Client: My target is a bacterial RNA polymerase alpha subunit C-terminal domain-containing protein, and my binder is a 93-residue minibinder.

Target sequence: MKKKVSSTNRRVCSEGHIFYKSTDCPTCPVCEAAKKPIDGFLSLLSAPARRALENSGIKTAAQLAKRTEAEILQLHGMGKATIPILRSVLKSNKLSFRK

Starting binder: SPENMSLKELVDSIVQKQKEMGYGGTPAEYEELFRYVEEAISRLEKLEDKDLLDEYAIRLMDVLNFIQENAAPAHARKAREFSEKLIELLENQ

In silico complex, binder last:
Amino acid sequence: MKKKVSSTNRRVCSEGHIFYKSTDCPTCPVCEAAKKPIDGFLSLLSAPARRALENSGIKTAAQLAKRTEAEILQLHGMGKATIPILRSVLKSNKLSFRK
Amino acid sequence: SPENMSLKELVDSIVQKQKEMGYGGTPAEYEELFRYVEEAISRLEKLEDKDLLDEYAIRLMDVLNFIQENAAPAHARKAREFSEKLIELLENQ
């Protein structure tokens, strides 16, 4: 039996999660997924968009409303498809982006 | 449709779909990608060539790991479900 591909690609993280990758990247997908918010508007976003907002100190709709749409769109990792989601979140909270 | 594609075509298409979606996949795009993944896993469950199984399974794992790490929670959970099936196949020797 040859073990070249499966044995060299098998990873076990410090929490005991088994995963397979073609590269040496040590990131555990299970641990990374567990960092995602369970609820709230941030749970609607991709990881880059969520991290962009969190790194800017934005975790609530009220905090989001303190920024202009242009400021948010300029954040690294913020895709244009995210803006409609954020507008909907603000509208649901009777808020809007700062003018 | 995925049912009419060879295993190679399926896996190549899944990889390409994820590349095109990047971080910004729509719900419909994820639904279609997961339909393809489901068909590919079904083919791998029947594949007798273990080296080929390992190669394709790891390519699929790369796609599913990316989704688990980067996508919104609902898509990440679905990708986790498929990755667990692939891990079971890879662990069975």

How does the binder sit?

Consultant: The structures and the effect of every mutation are computed predictions, not measurements. I'll mark target residues as such; all others are the binder's.

Helix 3 supplies much of the interface. Ile58 and Met61 lie against target Tyr20, Asn65 hydrogen-bonds to that tyrosine's backbone, Asp62 hydrogen-bonds to target Ser22, and Glu69 forms a salt bridge with target Lys21. Residues 70 to 73 turn into helix 4 alongside target Lys36 and the target stretch from Ser43 to Ala47. Helix 4 returns to target Tyr20 with Ile87, Leu90 and Glu91, which also pairs with target Arg10. This design is our first baseline.

Client: What happens with Gln68 to Leu, Leu90 to Phe and Glu91 to Asp?

Consultant: They are predicted to be tolerated, ranking about the same, so the baseline stays. Leu68 still touches target Pro29 and adds a backbone hydrogen bond to target Lys36. Phe90 reaches target Val5, while Asp91 keeps both of glutamate's polar links. The added contacts bring no clear benefit.

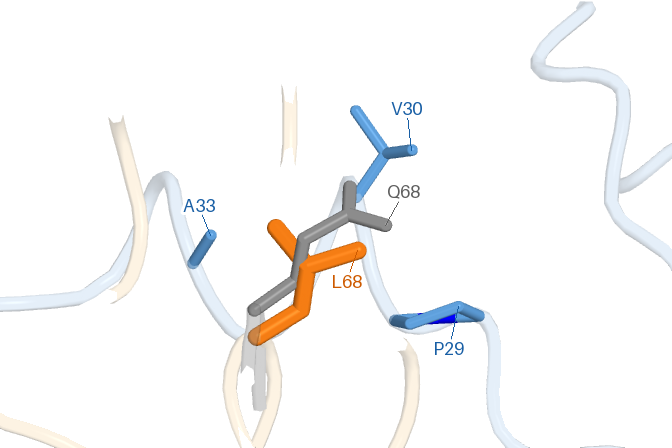
Gln68 to Leu near target Pro29, Val30 and Ala33, with the old side chain gray, the new one orange and target residues blue. Each close-up shows one of several predicted models, with close polar atoms joined by dashes; the text goes by what most predictions agree on, which may be fewer bonds.

Client: And Met61 to His with Gln68 to Trp?

Consultant: That variant ranks lower. The original residues rest on target Tyr20 and Pro29, respectively, but the variant cannot be placed reliably. Polarity at 61 or bulk at 68 might be responsible.

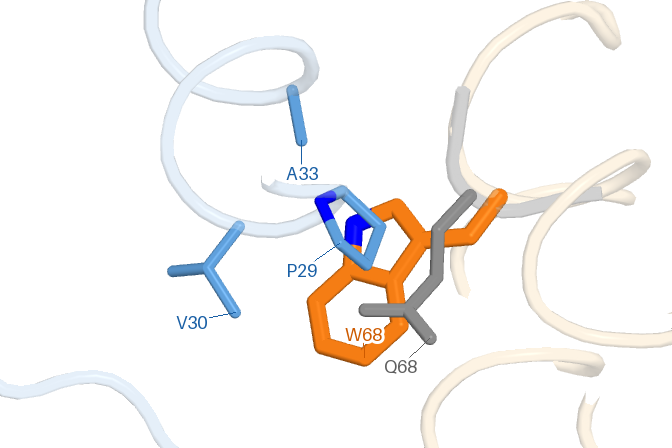
Gln68 to Trp beside target Pro29, Val30 and Ala33.

Client: What about Gln68 to Glu with Ala71 to Asp?

Consultant: The pair is predicted to be advantageous and enters the baseline. Glu68 keeps the contact with target Pro29, and Asp71, in the loop, keeps the backbone hydrogen bond to target Lys36. Ala76 and Arg80 actually loosen their contacts. Extra negative charge may suit this lysine-rich target, though no new salt bridge appears.

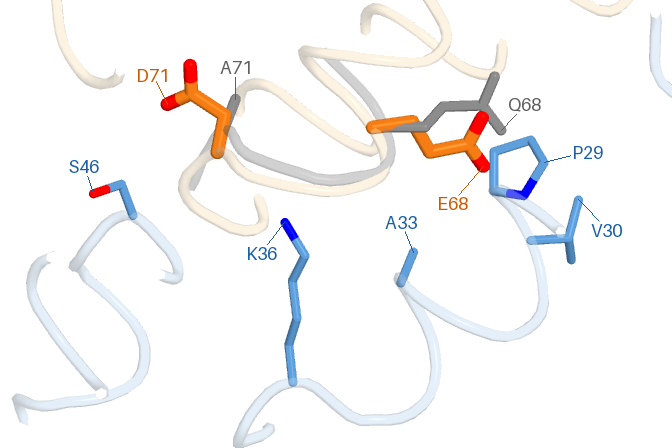
Gln68 to Glu and Ala71 to Asp, with target Pro29, Lys36 and Ser46.

Client: How do Glu69 to Asp, Ala76 to Gln and Leu90 to Val fare?

Consultant: Predicted affinity is far lower, and no dependable binding arrangement emerges. Glu69 normally bridges to target Lys21 while lying against target Thr27, Pro29 and Glu32, and aspartate may be too short for that. Valine could also lose target Tyr20, or glutamine crowd target Lys36.

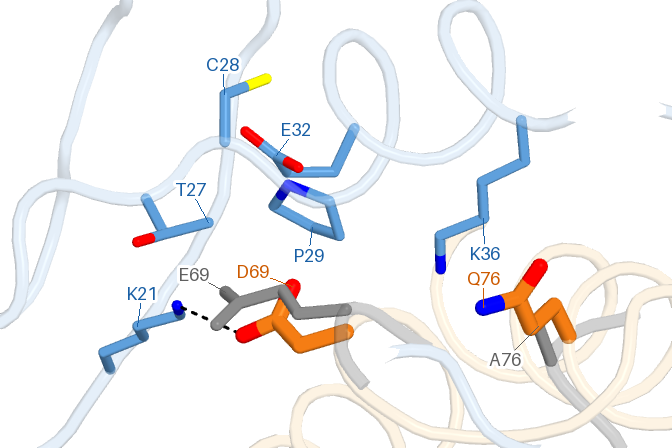
Glu69 to Asp and Ala76 to Gln among target Lys21, Thr27, Pro29, Glu32 and Lys36.

Client: Suppose we take Asp54 to Glu, Ala72 to Ser and Pro73 to His?

Consultant: The modelled interaction gets much stronger, and all three carry forward. In helix 3, Asp54 only grazes target Ser6, whereas the longer glutamate hydrogen-bonds to target Ser7. Ser72 settles closer to target Leu44 and Leu45. His73 meets target Ile38 and makes a backbone-to-backbone hydrogen bond with target Ser43, plausibly because replacing proline frees a backbone NH. The credit cannot be divided among them.

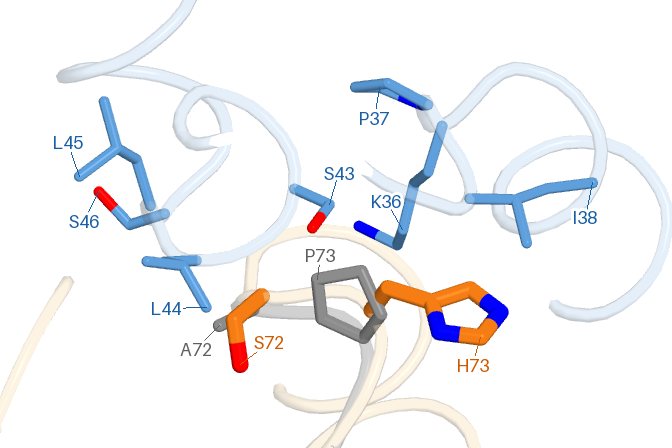
Pro73 to His and Ala72 to Ser near target Ile38, Ser43, Leu44 and Leu45.

Client: What do Val37 to Phe and His73 to Ile do?

Consultant: This variant ranks higher and becomes the baseline. At the start of helix 4, Ile73 retains histidine's contacts and adds target Lys36, whose long hydrocarbon stem may suit a nonpolar neighbour. Asp51 also gains a salt bridge to target Lys4. Position 37, in helix 2, has no consistent target contact before or after, so any contribution is probably indirect.

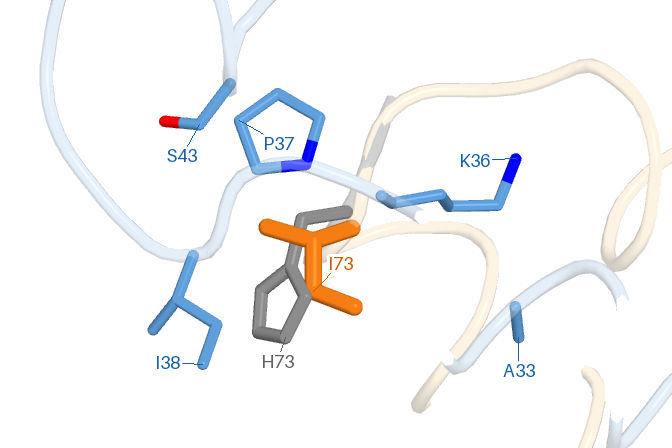
His73 to Ile beside target Lys36, Ile38 and Ser43.

Client: How about Gly24 to Leu and Glu91 to Trp?

Consultant: Predicted affinity is lower. Tryptophan lies against target Lys4 and Arg10 but gives up glutamate's salt bridge and its hydrogen bond to target Tyr20. The Asp51 bridge and Ile73 backbone bond also disappear. Leu24 gains a loop contact with target Gly79, apparently too little to compensate.

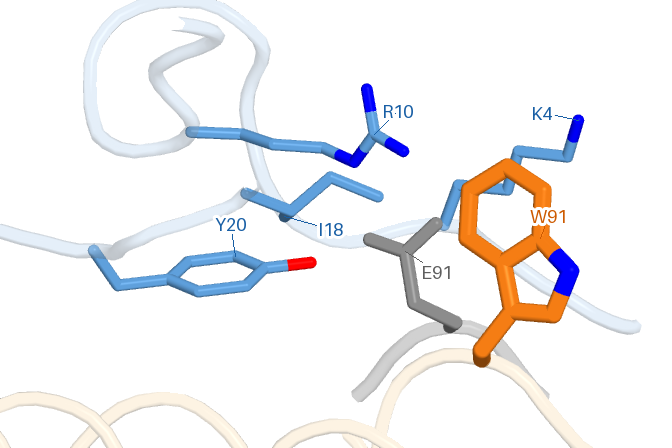
Glu91 to Trp with target Lys4, Arg10, Ile18 and Tyr20.

Client: And Asn65 to His, Arg80 to Lys and Glu91 to Pro?

Consultant: Together they are predicted to be damaging. His65 preserves the bond to target Tyr20's backbone, and Lys80 touches target Val30. Pro91, however, loses both polar links and may distort the end of helix 4, where Ile87 leaves target Ile18. That makes proline the likeliest cause.

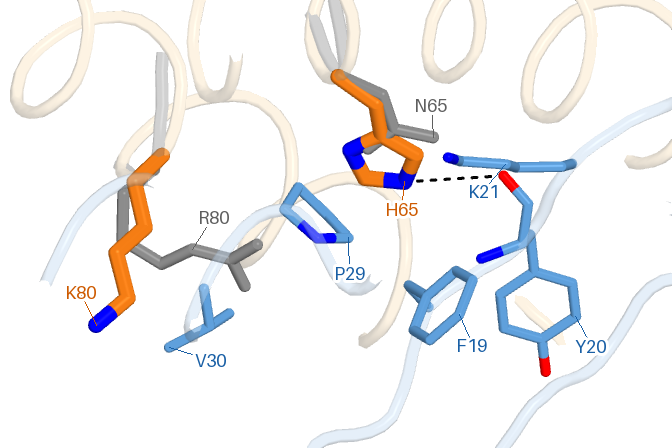
Asn65 to His and Arg80 to Lys near target Tyr20, Lys21, Pro29 and Val30.

Client: What comes of Met61 to Phe with Glu68 to Lys?

Consultant: The modelled interaction gets much weaker. Phe61 still meets target Tyr20, but Lys68 loses glutamate's contact with target Ala33, and Ile87 slips off target Ile18. These modest shifts hardly explain the drop. Reversing the charge near target Lys36 could, though the rigid ring at 61 may contribute.

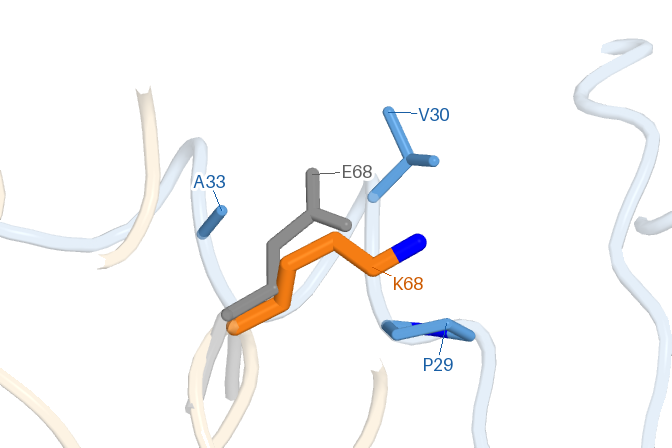
Glu68 to Lys beside target Pro29, Val30 and Ala33.

Client: Where do Asn65 to Glu and Arg80 to Phe leave the design?

Consultant: It ranks far lower, with its position on the target uncertain. Asparagine's amide can donate a hydrogen bond to target Tyr20's backbone, which glutamate's side chain cannot. Arg80 only skims target Pro29 and Val30, so I suspect 65 more.

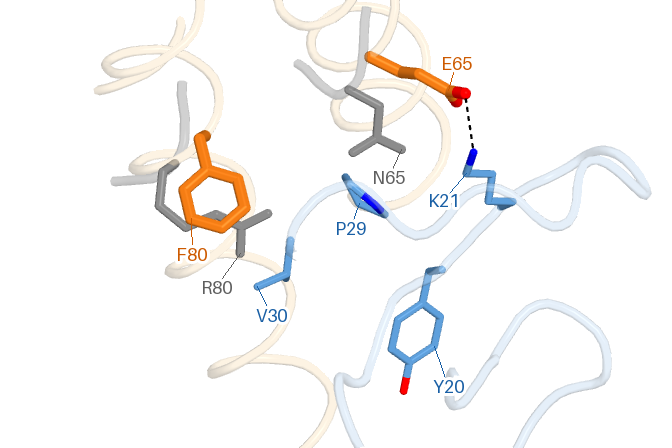
Asn65 to Glu and Arg80 to Phe with target Tyr20, Lys21, Pro29 and Val30.

Client: What about Ile58 to Glu and Glu68 to Val?

Consultant: They are predicted to be severely damaging, leaving no trustworthy complex to inspect. Ile58 ordinarily nestles among target Asn9, Tyr20 and Ser22, where burying a charge could be costly. Valine also removes the acid at 68 and is less suited to a helix.

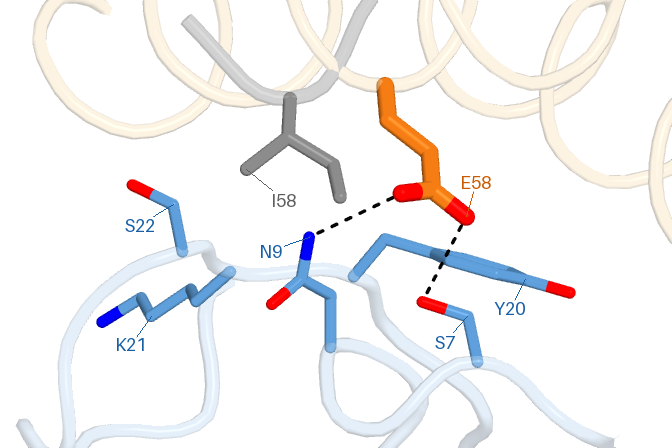
Ile58 to Glu near target Asn9, Tyr20 and Ser22.

Client: And Ile58 to Leu, paired with Asn65 to Tyr?

Consultant: Predicted affinity is much lower. Leu58 trades target Ser22 for target Lys21. Tyr65 keeps asparagine's packing partners but loses the bond to target Tyr20's backbone, and Asp62 loses its bond to target Ser22's backbone. Either new shape might displace helix 3 enough to break those bonds.

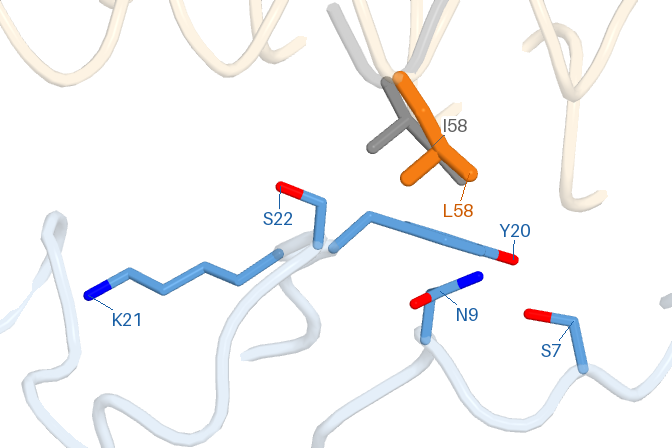
Ile58 to Leu among target Asn9, Tyr20, Lys21 and Ser22.

Client: How does Tyr23 to His with Ala76 to Ser compare?

Consultant: It ranks far below the baseline. Yet His23 keeps the loop's contacts with target Ser46 and Pro48, and Ser76 still touches target Lys36. Only the Asp51 salt bridge goes, so the contacts leave the size of the drop unexplained.

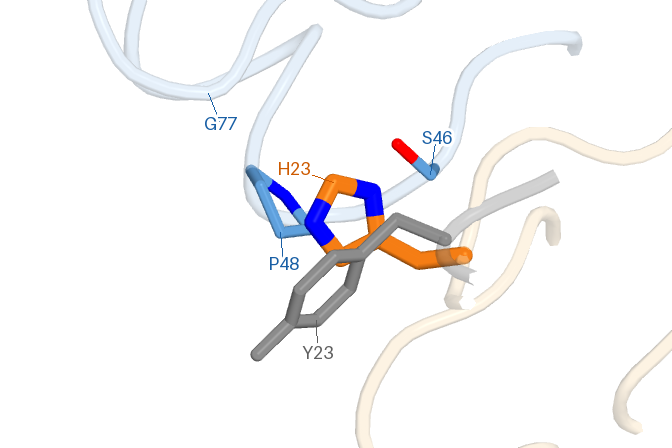
Tyr23 to His beside target Ser46, Pro48 and Gly77.

Client: What follows from Ala76 to Gly and Arg80 to Lys?

Consultant: A much weaker modelled interaction. Lys80 gains target Val30, but Gly76 no longer touches target Lys36, Glu69 loses its backbone bond to that lysine, and the Asp51 bridge breaks. Glycine lacks alanine's methyl group and may also loosen helix 4.

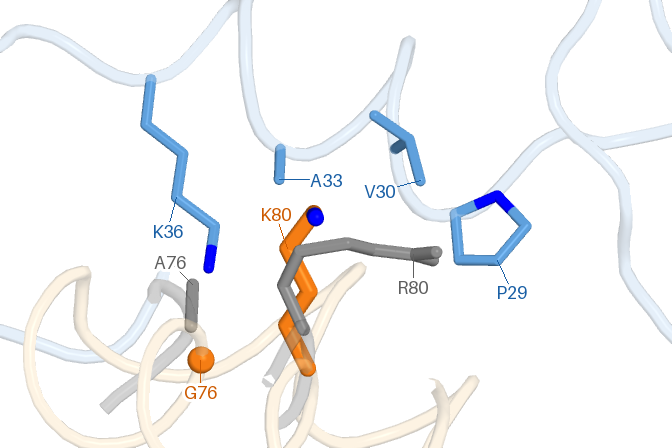
Arg80 to Lys and Ala76 to Gly with target Pro29, Val30, Ala33 and Lys36.

Client: Suppose the mutations are Glu54 to Ser and Asp62 to Trp?

Consultant: That variant ranks much lower and finds no convincing placement. In the baseline, Glu54 links to target Lys4 and Ser7, while Asp62 bonds to target Ser22's side chain and backbone. Serine probably lacks the reach, and tryptophan seems too bulky for that close polar fit.

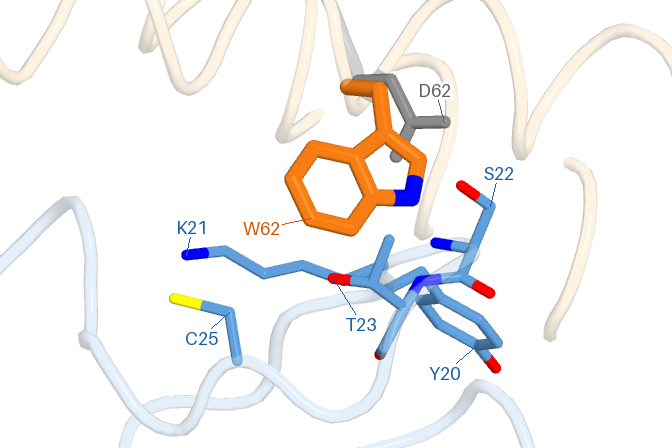
Asp62 to Trp, with the variant laid onto the baseline's pose, near target Tyr20, Lys21 and Ser22.

Client: What about Asn70 to Ser and Asp71 to Ala?

Consultant: The pair is predicted to be strongly damaging. Ser70 keeps the backbone bond with target Ala47, but Ala71 loses the one to target Lys36, and Asn65 and Glu68 leave target Pro29. Alanine makes that bond in the starting design, so its loss probably depends on the surrounding residues.

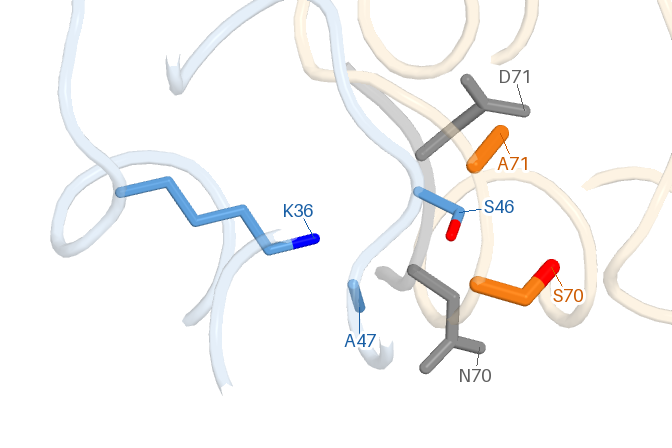
Asn70 to Ser and Asp71 to Ala beside target Lys36, Ser46 and Ala47.

Client: How do Asp51 to Asn, Met61 to Glu and Asn70 to His turn out?

Consultant: Predicted affinity is lower. Neutral Asn51 gives up the salt bridge with target Lys4, and Glu61 scarcely reaches target Tyr20, whose ring probably prefers methionine's nonpolar surface. His70 retains the backbone bond with target Ala47, making it a less obvious cause.

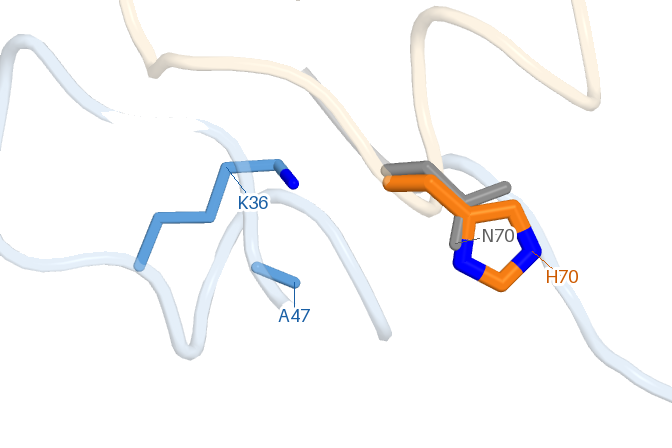
Asn70 to His near target Lys36 and Ala47.

Client: And Ile73 to Met, Arg77 to Leu and Glu91 to Ile?

Consultant: The modelled interaction gets far weaker with these helix 4 mutations. Met73 keeps its backbone bond but loses target Ile38, which Arg77 brushes and Leu77 does not. Ile91 cannot make glutamate's polar links to target Arg10 and Tyr20, and the Asp51 bridge goes too. Losses at both ends of the helix may add up.

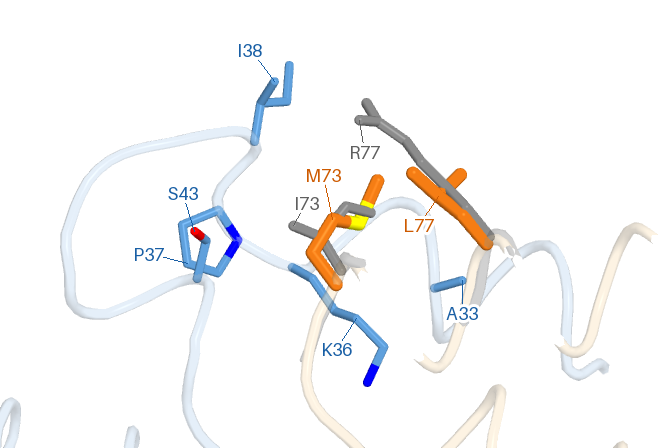
Ile73 to Met and Arg77 to Leu with target Lys36, Ile38 and Ser43.

Client: Which design ranks highest overall?

Consultant: The baseline carrying Val37 to Phe, Asp54 to Glu, Gln68 to Glu, Ala71 to Asp, Ala72 to Ser and Pro73 to Ile. It ranks far above the start, and its interface is predicted with confidence.

Its sequence: SPENMSLKELVDSIVQKQKEMGYGGTPAEYEELFRYFEEAISRLEKLEDKDLLEEYAIRLMDVLNFIEENDSIAHARKAREFSEKLIELLENQ

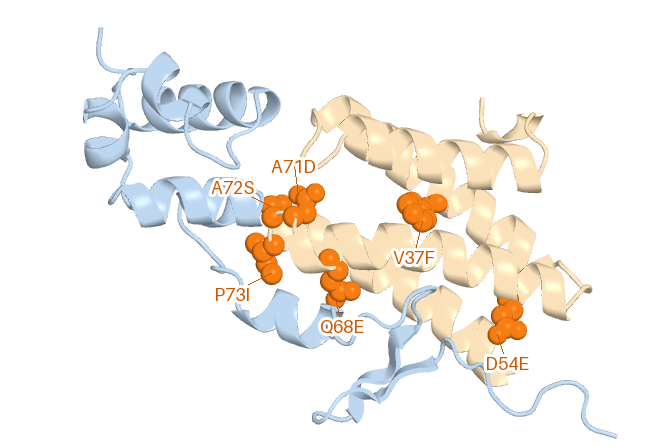
The whole final complex, with the target pale blue, the binder pale orange and side chains that differ from the start as orange spheres.

Client: So what does this target want from a binder?

Consultant: The mutations come in groups, so preferences at single positions are inferences. The predictions favor nonpolar side chains around target Tyr20, namely Ile58, Met61, Ile87 and Leu90, with compact hydrogen-bonding residues, Asp62 and Asn65, against the adjoining target backbone.

They also favor acids facing the target's positive charges: 51 and 54 for target Lys4, 69 for target Lys21, 91 for target Arg10, and 68 and 71 near target Lys36. Either Glu or Asp appears to serve at 91. Around the turn into helix 4, they favor intact backbone hydrogen bonds, with Ser72, nonpolar Ile73 and small Ala76. Tyr23 is worth keeping against target Pro48.

They argue against charge at 58 or 61, bulk at 62 or 65, lysine at 68, proline at 73, glycine at 76 and removing the acid at 91. Above all, the predictions favor keeping the existing hydrogen bonds and salt bridges over trading them for extra packing.